# Mutating a nanobody against an Smr domain-containing protein from Russulaceae

Target sequence: MHVCLAHNLQIEERTIDVHRLKTREAIRKAEIAIRDALAAGDTRLRVICGSGNHSLGKIPSLKLALVAAMEQHRIETEVDPYNPGVLNIKLPIS

Starting nanobody, numbered sequentially along the chain: QVQLVESGGGLVQPGGSLRLSCAASGFTLSRADMYWVRQAPGKGPEWLSHMYTILSFIKYTDSVKGRFTISRDNAKNTLYLQMNSLKPDDTAVYYCVANLNSFSRIYYWGQGTQVTVSS

This is the structural model for those sequences.
């Protein structure tokens, strides 16, 4: 009797969560994840950075810092259209 | 006009070394994703090394990792492939390839340079 194992691989979009990290550590973790994604041939990376504080007058400094850091490396980002606490990073199609 | 011109191929003994060059014109090499691809007789193309603009990330296929090194000279707008510990299986035409827009699948190919590793 032949048993055929069908692996229905659930394609999980690469995601890291940096919302509780300090800015330098969040940027470093994002760069590591980008290198891992490039090595694996992934074309997208999701970064959970949070949408901001409930505190009046607070600016979501982590998100802004991540966007600025990515722009310095010519890495295109966009805020997820369905989750403002997520940055989507676009990687080469290769 | 995008152009890639490879040179430096030739006949080499097993265990030897060669350095391939790829002179690029019509675009700035440091702003493109660059590749070395080889094609041996009767085989499909093998993408050996990738030099991405993002984070200056470099990766290699397993068959050449540790033996081949991709590099560039921005002042000369030239890409290199240093090939060490060459084996007969490395015999192929070697191509320099460029992608000017990381989100397209448009690749520019050079004419190729022949590398022959004779036992």
């Amino acid at each position: 009797m032949h048993v055929c194992l069908a692996h229905n691989l659930q394609i999980e979009e690469r995601t890291i969560d940096v919302h509780r990290l300090k800015t330098r550590e969040a940027i470093r973790k994002a760069e590591i994840a980008i290198r891992d994604a490039l090595a694996a041939g992934d074309t997208r990376l999701r970064v959970i950075c949070g949408s901001g504080n409930h505190s009046l007058g607070k600016i979501p400094s982590l998100k802004l810092a991540l966007v600025a850091a990515m722009e310095q490396h010519r890495i295109e980002t966009e805020v997820d259209p369905y989750n403002p606490g997520v940055l989507n990073i676009k990687l080469p199609i290769s | 006009q995008v152009q890639l011109v490879e040179s430096g191929g030739g006949l080499v003994q097993p265990g030897g070394s060669l350095r391939l060059s790829c002179a690029a014109s019509g675009f700035t090499l440091s702003r493109a994703d660059m590749y070395w691809v080889r094609q041996a007789p009767g085989k499909g193309p093998e993408w050996l090394s990738h030099m991405y603009t993002i984070l200056s990330f470099i990766k290699y296929t397993d068959s050449v990792k540790g033996r081949f090194t991709i590099s560039r000279d921005n002042a000369k707008n030239t890409l290199y492939l240093q090939m060490n510990s060459l084996k007969p299986d490395d015999t192929a035409v070697y191509y320099c390839v460029a992608n000017l827009n990381s989100f397209s699948r448009i690749y520019y190919w050079g004419q190729g340079t022949q590398v022959t590793v004779s036992s």

All structures and binding changes here are computed, and none has been checked by measurement.

## R31E

What happens when the nanobody's R31, in CDR1, switches charge? It starts close to the target's R74, which is also positive.

Predicted binding is about the same, so the starting design stays. E31 only grazes R74, which suggests that the like charges cost little.

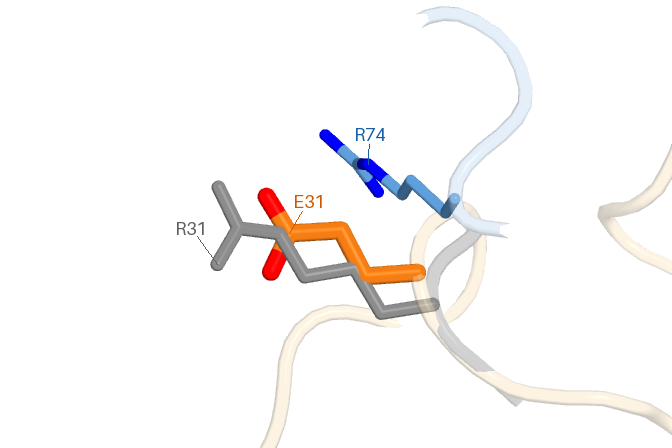
R31E near target R74, with the old side chain gray, the new one orange and target residues blue. In every panel, a dashed line is a polar contact in that particular model; the text follows the consensus of the predictions, so the two can differ.

## D33N

Does it matter if CDR1's D33, which just brushes target P92, loses its charge?

The mutant ranks lower and is dropped. It cannot be placed reliably on the target, and so faint an original contact does not explain why.

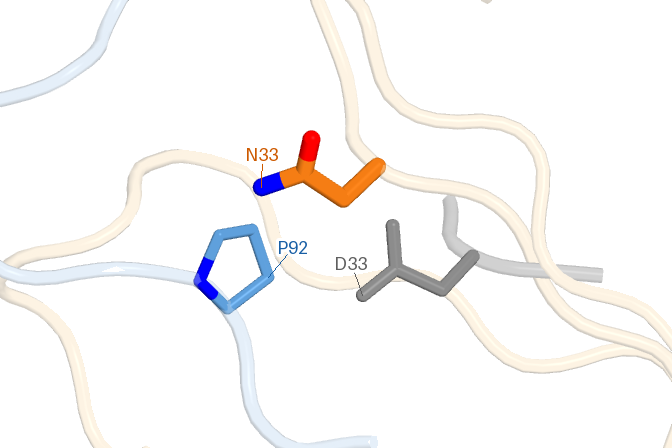
D33N beside target P92.

## R31E/S102G/I106D

How does R31E fare alongside two CDR3 mutations? R31 lies near target R74, S102 rests on target P92 and shares a backbone hydrogen bond with I93, and I106 has no steady contact.

The combination is expected to enhance affinity and becomes the best design so far. G102 keeps the backbone bond, while the nanobody's F103 now lies against P92. E31 skims R74, and D106 makes no lasting contact. Glycine may let the loop settle closer, but neither CDR3 mutation is tested alone.

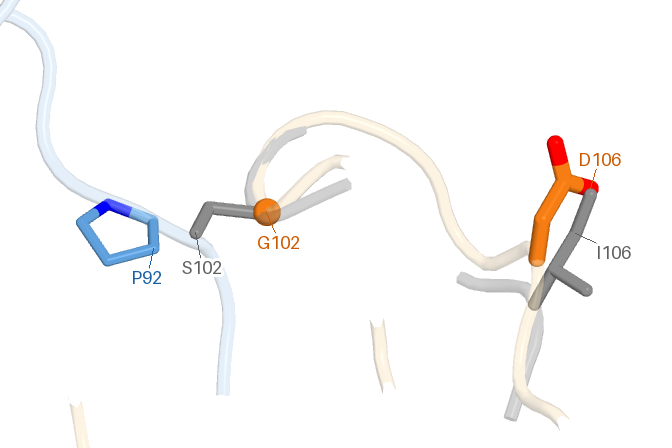
S102G and I106D, with target P92.

## F103Y

What does a hydroxyl do on F103, the CDR3 ring lying against target K90, L91 and P92?

It is predicted to strengthen binding, and this becomes the best design so far. Y103 keeps those contacts, reaches target E76 and hydrogen-bonds to the K90 backbone. Elsewhere, the nanobody's Y52 meets target L38 and its K59 bonds to target S94. The hydroxyl probably anchors the ring in this pose.

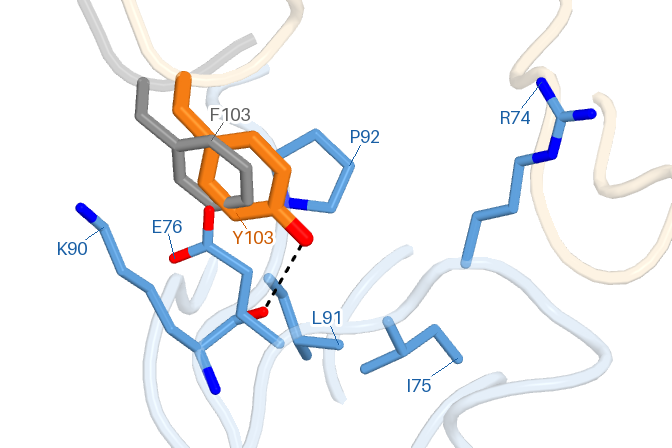
F103Y among target R74, I75, E76, K90, L91 and P92.

## D33N

What does D33N do in this newer background, where D33 still sits at the edge of target P92?

Predicted binding is much weaker, and D33 stays. N33 brushes P92 as before, but CDR2 loosens: H50 and K59 lose target S94, and Y52 loses target L38. The effect seems indirect, perhaps through how the loops sit together.

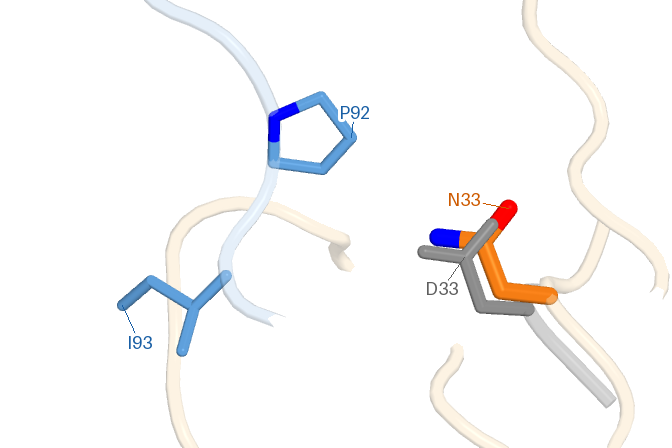
D33N near target P92 and I93.

## D33N/Y103F/S104T

And if D33N comes with changes in CDR3? D33 grazes target P92, S104 grazes target I93, and Y103 contacts target E76 and K90 through P92, bonding to the K90 backbone.

This mutant ranks far lower and is set aside. F103 gives up E76 and the hydrogen bond, while N33 and T104 remain marginal. The nanobody's Y107 gains a bond to the target's S94 backbone, but the same CDR2 contacts vanish as with D33N alone, so that mutation may account for much of the loss.

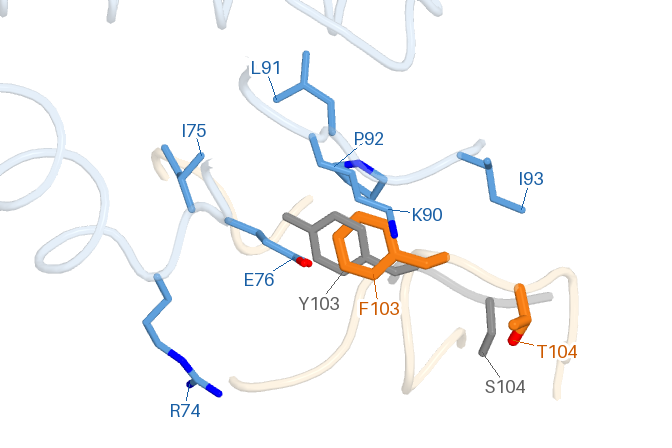
Y103F and S104T, with target R74 through E76 and K90 through I93.

## N99W

What if tryptophan replaces N99, a CDR3 residue in light contact with target I93?

The swap is expected to reduce affinity sharply and is not kept. No dependable complex emerges. The large ring may crowd the interface or distort the loop.

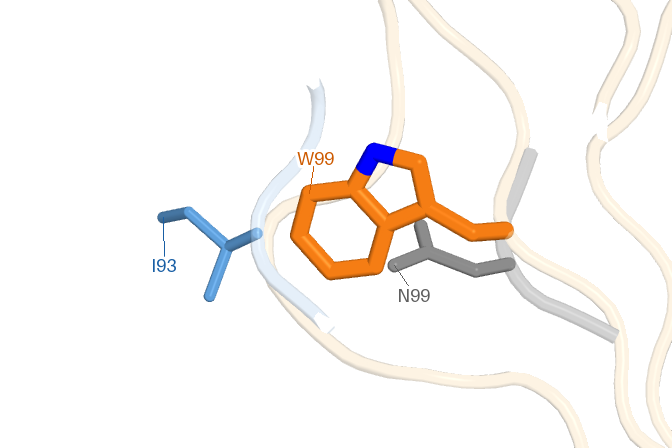
N99W next to target I93.

## Y52F/L55P/S104T

How do two CDR2 mutations combine with S104T? Y52 lies against target L38 and P92. L55 contacts target E31, I34, R35 and H73, and its backbone bonds to R35. S104 skims target I93.

The mutant is expected to be a much weaker binder, has no clear pose and is dropped. Proline restricts the backbone and could disturb the loop facing the target's helices, though its share of the loss is unknown.

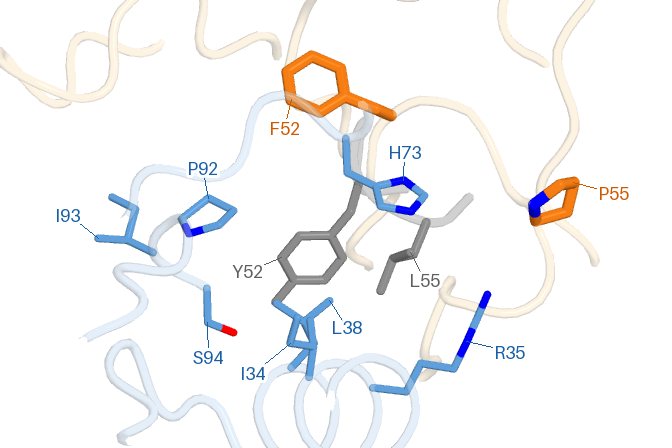
L55P and Y52F overlaid on the earlier pose, with target I34, R35, L38, H73, P92, I93 and S94.

## D33N/I54L/F57Y

What comes of pairing D33N with conservative CDR2 swaps? D33 brushes target P92, I54 nestles against target L38, I75 and P92, and F57 covers target R35, L38 and A39.

Predicted binding is far weaker, with no trustworthy placement, so none is retained. D33N already does badly alone in this background, leaving the effect of the CDR2 swaps unclear.

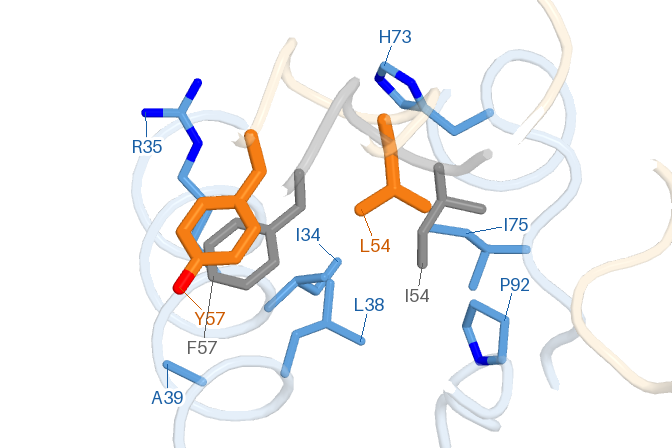
I54L and F57Y, with target I34, R35, L38, A39, H73, I75 and P92.

## L55V/Y103Q/R105L

What happens when CDR2 and CDR3 contacts change together? L55 sits on the target's helices around R35 and H73, Y103 holds the patch around target K90, and R105 leans on target I93.

The trio is predicted to weaken binding greatly and is discarded. Its pose is uncertain. A shorter side chain at 55, a missing ring at 103 and a lost charge at 105 could each contribute.

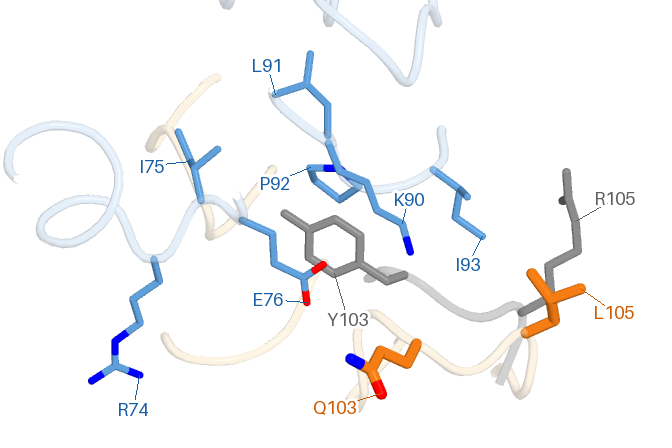
Y103Q and R105L overlaid on the earlier pose, with target R74 through E76 and K90 through I93.

## Y35H/G102I/Y103L

How do aliphatic side chains in CDR3 fare with histidine in CDR1? Y35 lightly meets target I93 and S94, G102 shares a backbone bond with I93, and Y103 lies along target E76 and K90 through P92.

This mutant ranks much lower and goes no further. No convincing complex forms in the model. Isoleucine may crowd the backbone pairing, and leucine cannot supply tyrosine's hydrogen bond, but these effects are not separated.

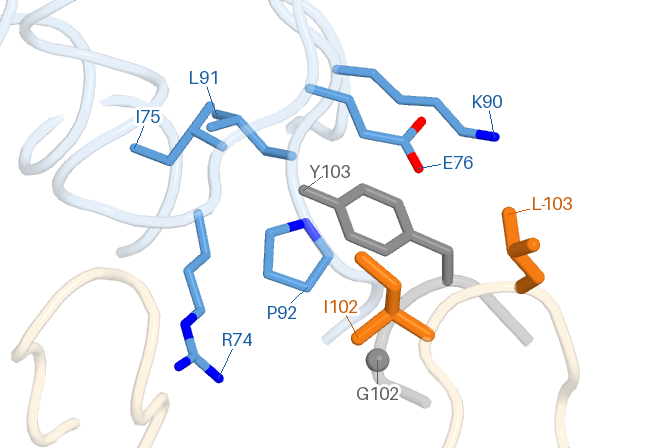
Y103L and G102I overlaid on the earlier pose, with target R74 through E76 and K90 through P92.

## K59L

What does leucine do in place of CDR2's K59, which hydrogen-bonds to the target's L38 backbone and to S94?

It is expected to reduce affinity substantially, so K59 stays. The mutant finds no settled position. Leucine's side chain cannot donate hydrogen bonds, so the likely cause is losing this bridge between a target helix and the chain's end.

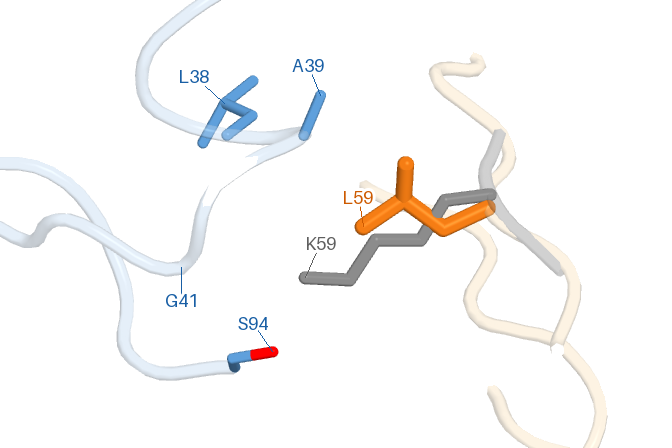
K59L overlaid on the earlier pose, with target L38, A39, G41 and S94.

## D33E/Y52H/G102L

What if the residues around target P92 and I93 change size? D33 skims P92, Y52 contacts P92 and target L38, and G102 pairs with the I93 backbone.

The result is expected to be a far weaker binder and is not carried forward. Its placement is unreliable. Histidine offers less nonpolar surface than tyrosine, and the other two side chains grow, possibly spoiling the fit.

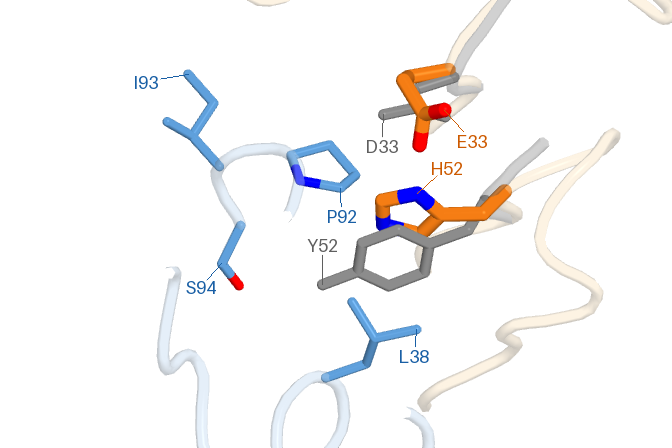
Y52H and D33E overlaid on the earlier pose, with target L38, P92, I93 and S94.

## D33N/Y35S/Y103F

How do D33N and Y103F behave with serine at 35? D33 grazes target P92, Y35 grazes target I93 and S94, and Y103 lies along target E76 and K90 through P92, bonding to the K90 backbone.

Predicted binding is much stronger, making this the best design so far. The nanobody shifts on the target. N33 now bonds to the target's H73 backbone, F103 moves to target E71, and S35 has no steady contact. The nanobody's E31 bonds through its backbone to target R74, and framework W47 joins H50 against target I93. I54 trades target L38, I75 and P92 for E31, I34 and H73.

D33N/Y103F ranks far lower when accompanied by S104T instead, so removing the bulky Y35 may open the way to this pose. Y35S is never tested alone, however.

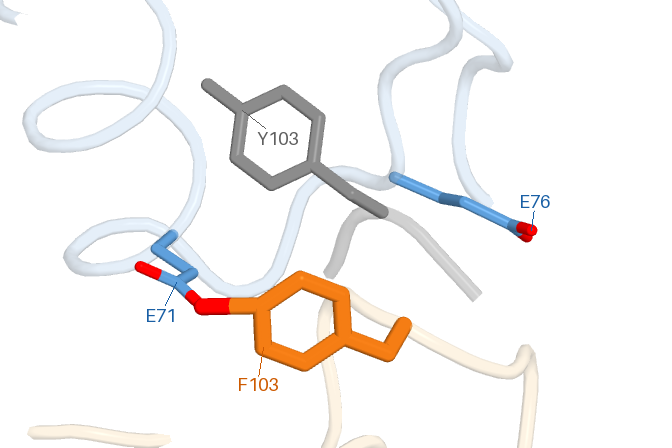
Y103F near target E71 and E76, with the previous binder overlaid on the new pose.

## A32Q/I54N/K59L

What follows from making 32 and 54 polar and 59 nonpolar? A32 has no steady contact, and I54 rests on target E31, I34 and H73. K59 bonds to the target backbone at L38 and S94 and touches A39.

The set is predicted to weaken binding markedly and is dropped. No reliable pose is found. Losing K59's bonds is a plausible cause, as in the earlier pose, and asparagine may also fill I54's place poorly.

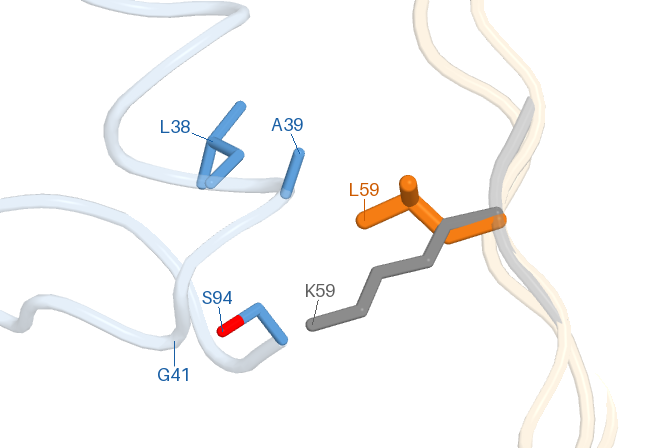
K59L overlaid on the earlier pose, with target L38, A39, G41 and S94.

## N101D/F103N/R105M

How does CDR3 respond to losing a ring and becoming more negative? N101 brushes target R74, F103 lies on target E71, and R105 contacts target P92 and bonds to the L91 backbone.

The mutant ranks far lower and is not adopted. Its position is unresolved. Methionine lacks arginine's hydrogen-bond donors and asparagine covers less surface than phenylalanine, either of which might matter.

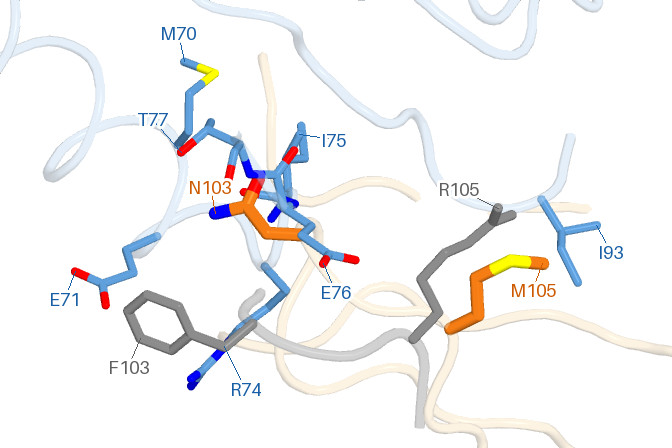
R105M and F103N overlaid on the earlier pose, with target M70, E71, R74 through T77 and I93.

## N101S/G102S/F103S

What does a run of serines do in CDR3? N101 skims target R74, G102 now shares a backbone bond with target E76, and F103 rests on target E71.

Predicted binding is much weaker, and the best design so far stands. The model gives no firm pose. Losing the ring or glycine's flexibility may be responsible.

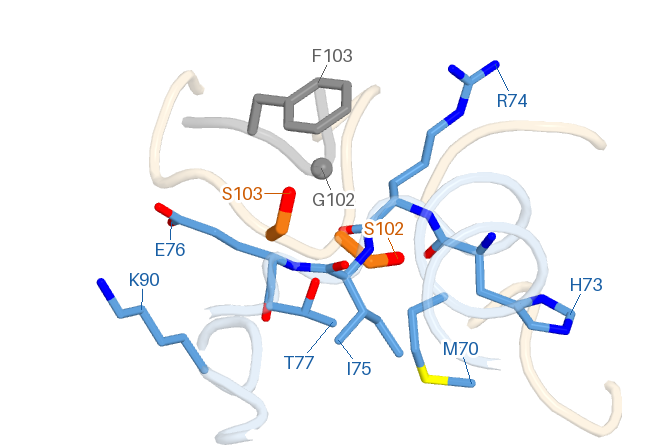
G102S and F103S overlaid on the earlier pose, with target M70, H73 through T77 and K90.

## What the predictions favor

The best design overall carries R31E/D33N/Y35S/S102G/I106D, with F103 restored. It ranks far higher than the start, and its interface is modelled with confidence.

Final nanobody: QVQLVESGGGLVQPGGSLRLSCAASGFTLSEANMSWVRQAPGKGPEWLSHMYTILSFIKYTDSVKGRFTISRDNAKNTLYLQMNSLKPDDTAVYYCVANLNGFSRDYYWGQGTQVTVSS

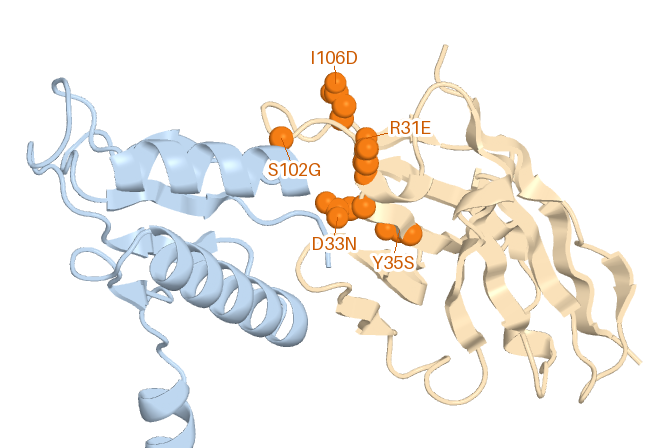
The final complex, with the target pale blue, the nanobody pale orange and side chains that differ from the start as orange spheres.

Against the target's helices, the predictions favor nonpolar CDR2 side chains: I54, L55 and F57 cover the surface from target E31 to A39. Aromatic W47, H50, Y52 and Y107 gather around the target's P92 to S94 tail.

Exposed target backbone calls for hydrogen-bonding partners. The nanobody's K59 reaches L38 and S94, its R105 reaches L91, and its N33 reaches H73. The backbones of its E31, L100 and G102 bond to target R74 or E76.

The predictions also favor glycine at 102 and a ring at 103, with tyrosine preferred in the earlier pose and phenylalanine present in the final one. N33 comes out ahead only together with S35 and F103.

The clearest things to avoid are leucine at 59, tryptophan at 99 and D33N on its own. Proline at 55, bulk at 102 and a nonaromatic residue at 103 also look unfavorable, though they are tested only in combinations.